A nanobody against a DUF2294 domain-containing protein

The nanobody covers a largely helical surface, where leucines, isoleucines and a valine lie among polar and charged side chains. This surface belongs to a DUF2294 domain-containing protein from unclassified Leptolyngbyaceae. All structures and binding outcomes here are computed predictions, and none comes from an experiment.

The target sequence, possibly one domain of the protein: MSQSEQTIGQLERDLSQRLQALYRHRLGHRIGKVTCQMFEQKLAIVLEDSLTLPEQLIIEDGCSKLADEVHDQIERLLQPEIKSLIEEIFEVEVVDLLTDAKLETGRTGMIAVLDKIPEVRNPDAIPKVNRKKAVT

The starting nanobody, numbered sequentially along its chain: EVQLVESGGGLVQTGGSLRLSCTASGSISTFFLLGWYRQVPGTQYELVAGIFSNGNTAYEDSVKGRFTISRDNAKNTLYLQMNSLKPEDTGMYYCAGHNLLFQSVSWGQGTQVTVSS

Predicted starting complex, target first:
């Protein structure tokens, strides 16, 4: 199992690169920066410049309800593949994948809820909530 | 390159019906979204109806219940059945096909619909 030899940062970078490849290969779209951050049993993902040409054109004509519907159809195409990438890279199960987009700024945000913390070389580097401050 | 040609526009009285057709020079099954746009001169294009590759449809609120989009992949043809037409429906109607993989849109030249009061 090569995952336990990798840092959490290496897994996060691998996901970022494979998400960019997914958008390019499935949609012909080059997304911008991808930020991935694990915390507890959750994975936060932000995609810059994630709106495709159909979405951009419909937003420009001011028909936001149809833009939401087009976005939903693209999301239905991608969500199973995004879920599979996360499960493959982190060797976990995705319990829930929460997604929303801001069409005006072109950002897509996701929270993946995982069934367990992935086994990595540096597990203490994964941020936790409710840490007590160090007393100096 | 897939070319799209619209037909079926014309002059019709309020309450009347028209059926628009859009015939493609190649397979329409490769489009993620096929749609009908309309424009009144001096205004922006408005997507009025769309059909996705999985067969789901979406409509602009002002045409719901009056317009029906459909397609025939074997004939490479997209249709818009327009019932209960109103003067506000007057405009140039364009067929458009969106290909996600190539990030491209194929447009027809348009067909005029005029609804008299």
């Amino acid at each position: 199992m090569s995952q336990s030899e990798q840092t959490i940062g290496q897994l996060e970078r691998d996901l970022s690169q494979r998400l960019q490849a997914l958008y390019r290969h499935r949609l012909g779209h080059r997304i911008g920066k991808v930020t991935c951050q694990m915390f507890e049993q959750k994975l936060a993902i932000v995609l810059e410049d994630s709106l495709t040409l159909p979405e951009q054109l419909i937003i420009e004509d001011g028909c936001s309800k149809l833009a939401d519907e087009v976005h939903d159809q693209i999301e239905r195409l991608l969500q199973p593949e995004i879920k599979s990438l996360i499960e493959e890279i982190f060797e976990v199960e995705v319990v829930d994948l929460l997604t929303d987009a801001k069409l005006e700024t072109g950002r897509t945000g996701m929270i993946a809820v995982l069934d367990k913390i992935p086994e990595v070389r540096n597990p203490d580097a994964i941020p936790k909530v409710n840490r007590k401050k160090a007393v100096t | 390159e897939v070319q799209l040609v619209e037909s079926g526009g014309g002059l019709v009285q309020t309450g009347g019906s028209l059926r628009l057709s859009c015939t493609a020079s190649g397979s329409i099954s490769t489009f993620f979204l096929l749609g009908w746009y309309r424009q009144v001169p001096g205004t922006q294009y408005e997507l009025v109806a769309g059909i996705f590759s999985n067969g789901n449809t979406a409509y602009e609120d002002s045409v719901k219940g009056r317009f029906t989009i459909s397609r025939d992949n074997a004939k490479n043809t997209l249709y818009l059945q327009m019932n209960s037409l109103k003067p506000e429906d007057t405009g140039m109607y364009y067929c458009a096909g969106h290909n996600l993989l190539f990030q491209s849109v194929s447009w027809g030249q348009g067909t005029q619909v005029t609804v008299s009061s």

At the start, the nanobody's F32 and F52 cover target V70, Q73 and I74, its framework L47 rests on target I58 and L66, and its CDR3 loop reaches target L27, L53 and P54. Mutations are always in the nanobody. Each candidate is built on and compared with the working design, the best so far, and only an improvement is carried forward.

Does N56L+Y59H help, hurt or make no difference? It is predicted to hurt. In CDR2, N56 only grazes target Q73 and R76, and Y59 grazes target L66. The candidate cannot be placed reliably on the target, and such light contacts do not explain why.

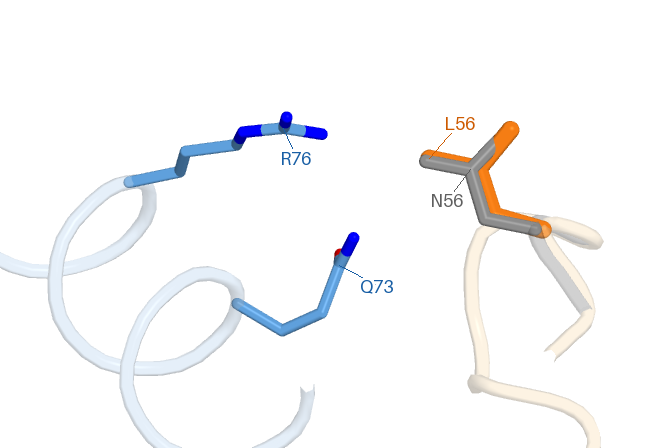
N56L overlaid on the earlier pose, with the old side chain gray, the new one orange, and target Q73 and R76 blue. Here and below, any dashes link polar atoms that lie close in one sampled model; some don't hold up in repeat predictions, and the text doesn't count them.

What is the expected outcome of H98F+L100F? Probably weaker binding. In CDR3, H98 rests on target P54, and L100 on target L27, P54 and I74. No dependable pose emerges afterward, so two phenyl rings may fit this patch poorly despite being hydrophobic.

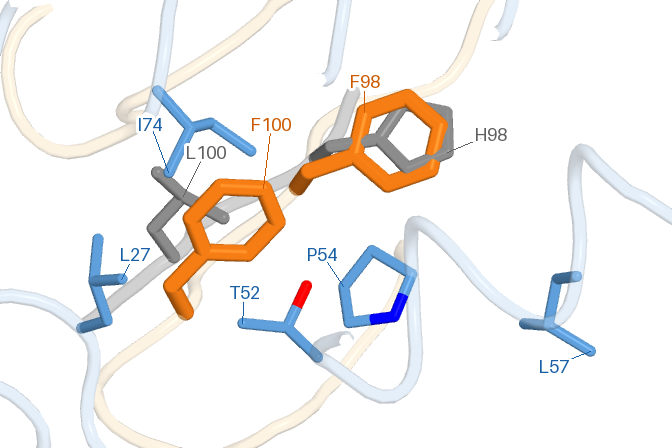
H98F and L100F with target L27, T52, P54, L57 and I74.

Would the nanobody bind better or worse after F32R+A58E? Far worse, by prediction, with no trustworthy pose. F32 in CDR1 lies against target Q73 and I74, and A58 in CDR2 against target E69. Arginine may bury a charge, while glutamate may repel E69.

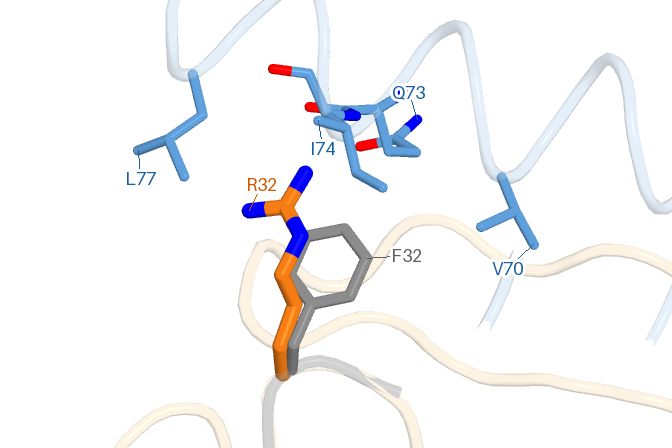
F32R overlaid on the earlier pose, with target V70, Q73, I74 and L77.

Which way does predicted affinity move with H98V+L101P? Upward, and this becomes the working design. V98 keeps the contact with target P54, and P101 settles against target L27, which L101 only brushed. Neighboring F102 gains packing and a backbone-to-backbone hydrogen bond with that same leucine. The nanobody's L100 gains target L77 but loses P54, and its Q103 lets go of target L27 and G28. Proline may hold CDR3 in a useful shape, though neither mutation can be credited alone.

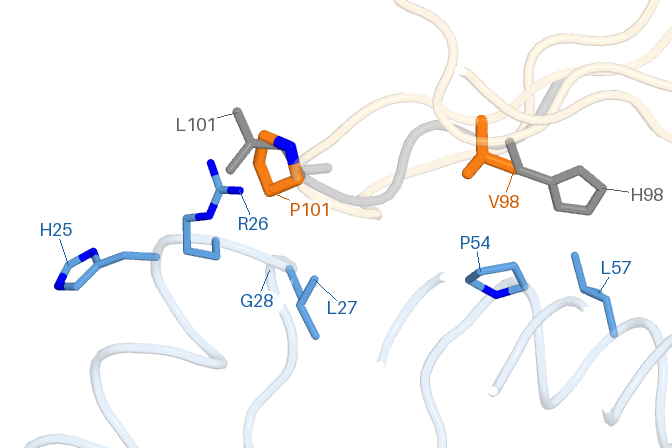
H98V and L101P with target H25, R26, L27, G28, P54 and L57.

Is Y59G+F102M better, worse or a tie? Worse, as modelled. F102 nestles among target L27, T52, L53, P54 and I74, whereas methionine keeps no lasting contact. G59 loses the light touch on target L66, and the nanobody shifts. Losing the well-surrounded F102 ring is a plausible cause.

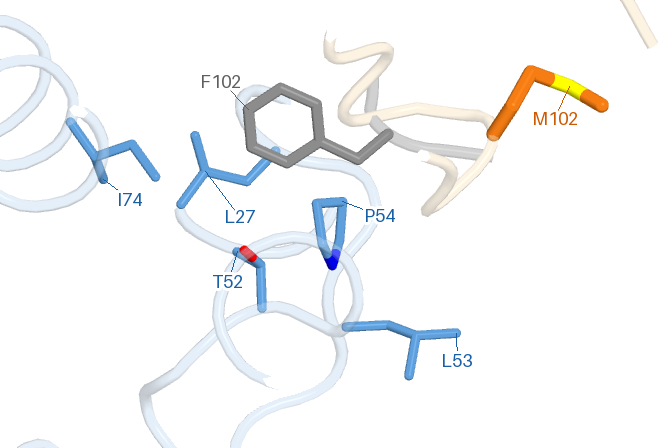
F102M with target L27, T52, L53, P54 and I74.

How does F32Y+L33M compare with the working design? Its predicted binding falls far short, and its placement is uncertain. In CDR1, tyrosine adds a hydroxyl to the ring lying on target Q73 and I74, while methionine replaces a leucine that skims target V70. There may be little room for either.

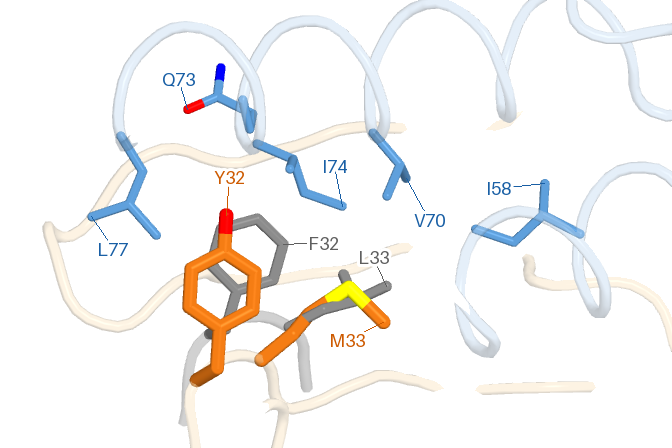
F32Y and L33M with target I58, V70, Q73, I74 and L77.

Is F32L+L100Y helpful, harmful or neutral? Harmful to predicted binding, leaving no reliable pose. Leucine may cover target Q73 and I74 less well than the F32 ring does, and tyrosine may be too bulky where L100 meets target L27 and L77.

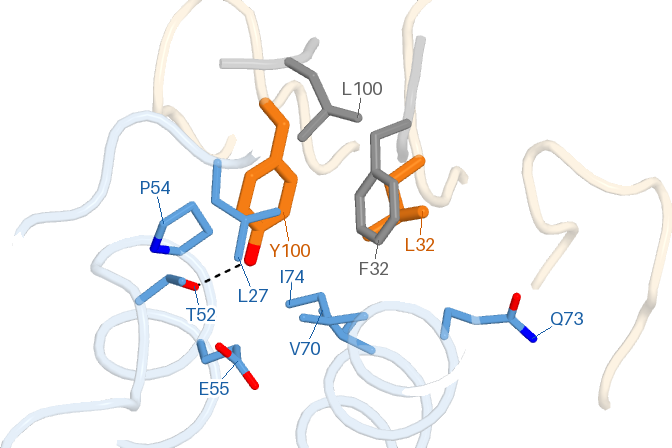
F32L and L100Y with target L27, T52, P54, E55, V70, Q73 and I74.

What should be expected of L33W+Y59M? Probably much weaker binding. L33 and Y59 only skim target V70 and L66, respectively, and the new contacts cannot be determined. Tryptophan could crowd the interface or distort CDR1.

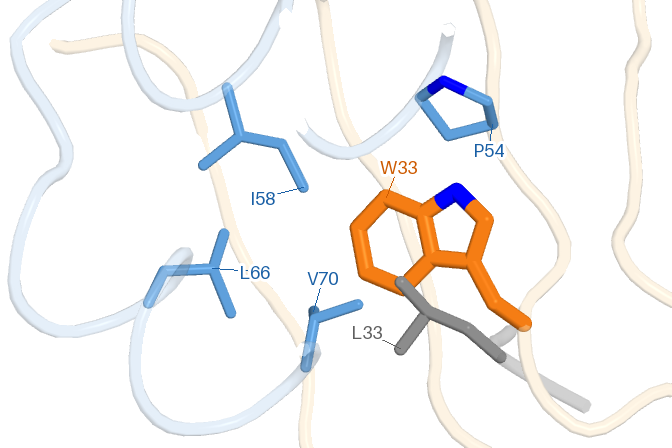
L33W with target P54, I58, L66 and V70.

Would binding be better or worse with N54Q+P101V? Worse, the prediction suggests, and the pose is unresolved. N54 in CDR2 hydrogen-bonds to target Q73, and P101 leans on target L27. A longer amide may misalign that bond, or valine may loosen CDR3.

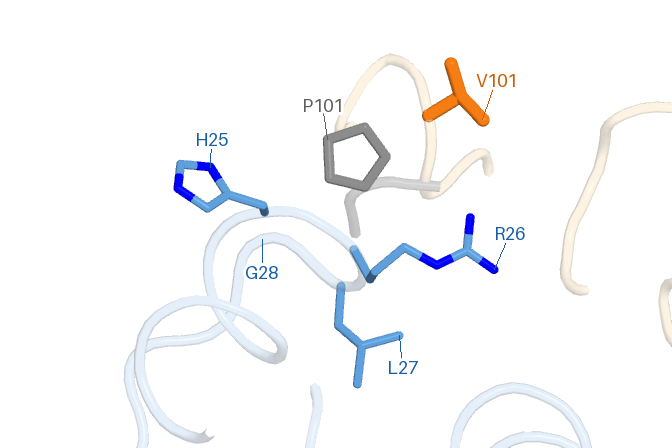
P101V overlaid on the earlier pose, with target H25, R26, L27 and G28.

Where does computed affinity go with A58L+Y59A? Up, so both mutations join the working design. L58 keeps alanine's contact with target E69 and also reaches L66, while A59 grazes L66 as tyrosine did. The added hydrophobic contact is a likely reason, though it is not tested separately.

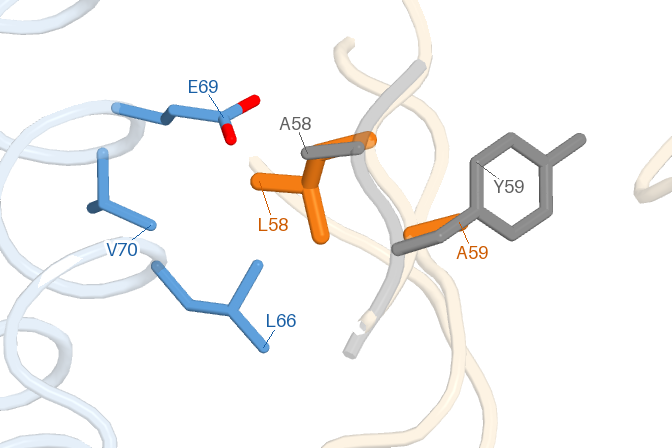
A58L and Y59A with target L66, E69 and V70.

Does P101L+F102L count as better, worse or tied? Far worse in predicted binding. L101 still meets target L27, but L102 holds neither the ring's packing nor the backbone hydrogen bond. The nanobody shifts, and its D61 loses a salt bridge to target K65. As with methionine, hydrophobicity alone seems insufficient at 102.

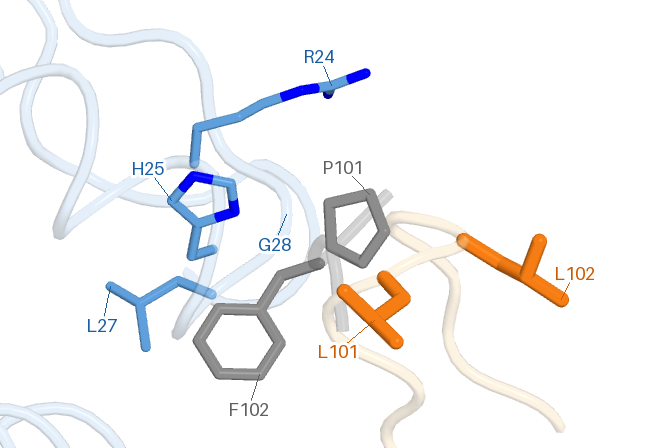
P101L and F102L, with the old binder overlaid on the new pose, and target R24, H25, L27 and G28.

How does P101I+F102W measure up to the working design? It is predicted to fall far below it, with no convincing pose. Tryptophan keeps an aromatic ring but may overfill the space around target L27 and P54. Giving up proline may also matter.

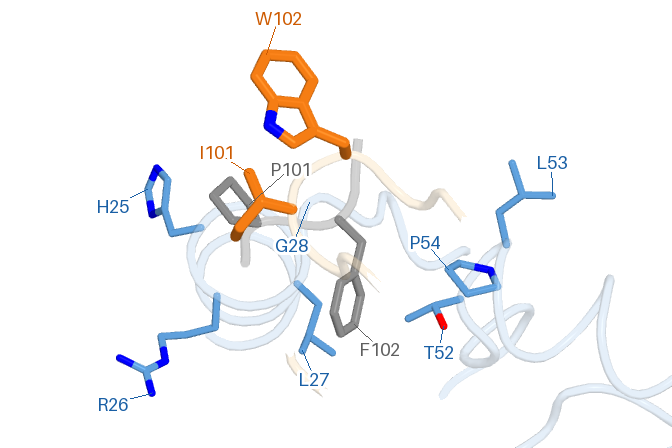
P101I and F102W with target H25, R26, L27, G28, T52, L53 and P54.

Does N56T+L100E help, hurt or change nothing? It hurts modelled binding. T56 stays marginal beside target Q73. E100 keeps target L77 and forms a salt bridge with R26, but both it and the nanobody's P101 lose target L27. The new charge pair apparently does not repay the lost hydrophobic packing.

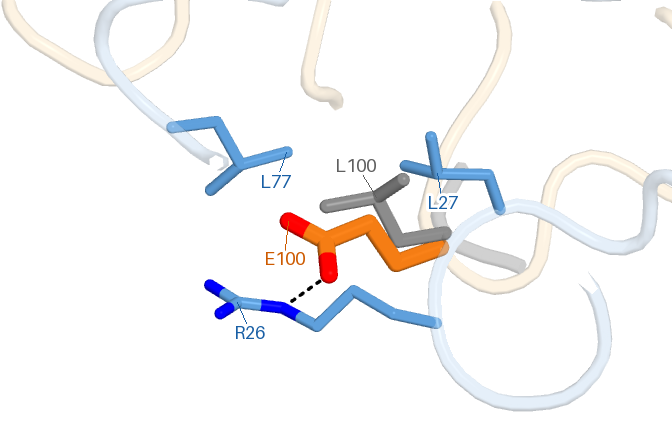
L100E with target R26, L27 and L77.

What outcome is expected from F52L+P101L? Probably diminished binding. F52 in CDR2 spans target V70 and Q73, but leucine keeps only Q73. L101 has no stable contact where proline met target L27, and the nanobody adopts a different pose. Either loss could be responsible.

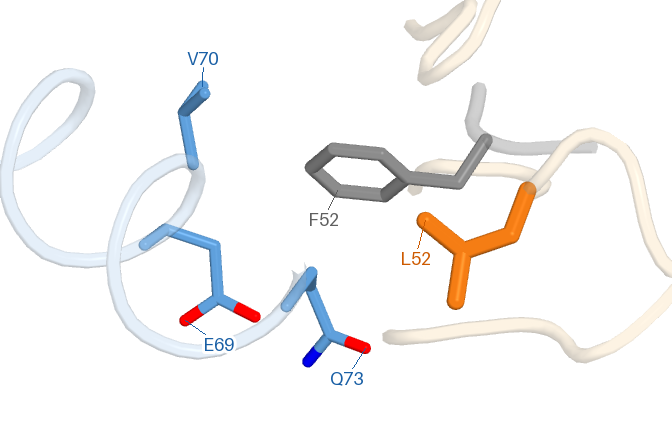
F52L with target E69, V70 and Q73.

Would S53D+N99V bind better or worse? Better, by prediction, and it becomes the working design. Neither position 53 in CDR2 nor 99 in CDR3 touches the target consistently before or after, so contacts do not explain the gain.

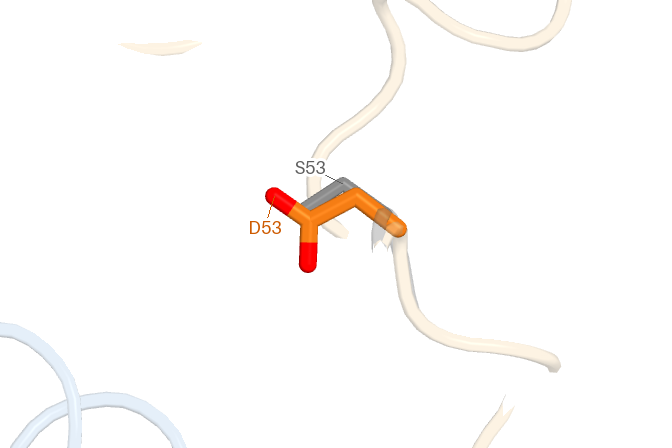
S53D, with no target residue near enough to draw.

In which direction does N54E+S104R move predicted affinity? Downward. E54 retains the hydrogen bond to target Q73 and adds packing there. In CDR3, R104 reaches target L57 where serine brushed L53, but the nanobody's V105 loses its own contact with L53. That loss, or the cost of partly burying new charges, may outweigh the gains.

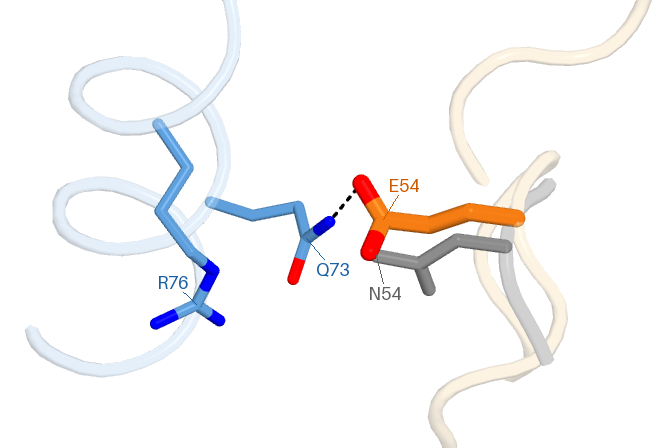
N54E with target Q73 and R76.

The best design overall carries H98V+L101P, A58L+Y59A and S53D+N99V. It is predicted to bind far better than the starting nanobody, with moderate confidence in the modelled interface.

Its sequence: EVQLVESGGGLVQTGGSLRLSCTASGSISTFFLLGWYRQVPGTQYELVAGIFDNGNTLAEDSVKGRFTISRDNAKNTLYLQMNSLKPEDTGMYYCAGVVLPFQSVSWGQGTQVTVSS

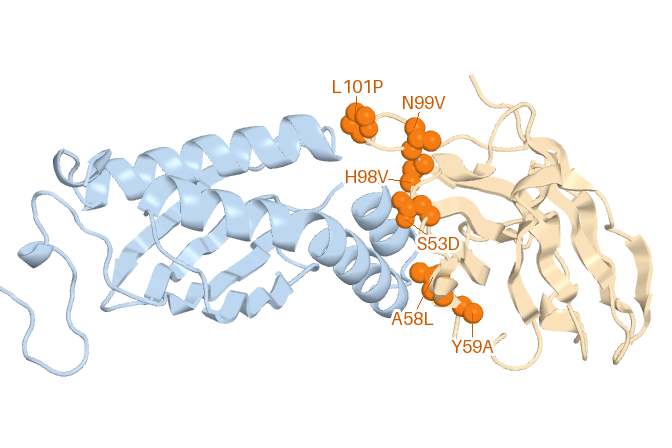
The final complex, with the target pale blue, the nanobody pale orange, and side chains that differ from the start as orange spheres.

What does this target want from a binder? The predictions favor closely fitted hydrophobic side chains on two neighboring patches. Around target L27, L53 and P54, they favor phenylalanine at nanobody position 102, with its backbone hydrogen bond, supported by proline at 101, leucine at 100 and valines at 98 and 105. Along the target helix from L66 to I74, they favor phenylalanines at nanobody positions 32 and 52 and leucines at 47 and 58. Polar links run from the nanobody's N54 to target Q73 and from its D61 to target K65. Its D53 and V99 are favored as a pair, for no evident reason.

The predictions disfavor candidates that replace those phenylalanines, add bulk at nanobody position 33 or 100, or put a charge into hydrophobic packing, even where a salt bridge results. Because every candidate pairs two mutations, each preference at a single position remains an inference.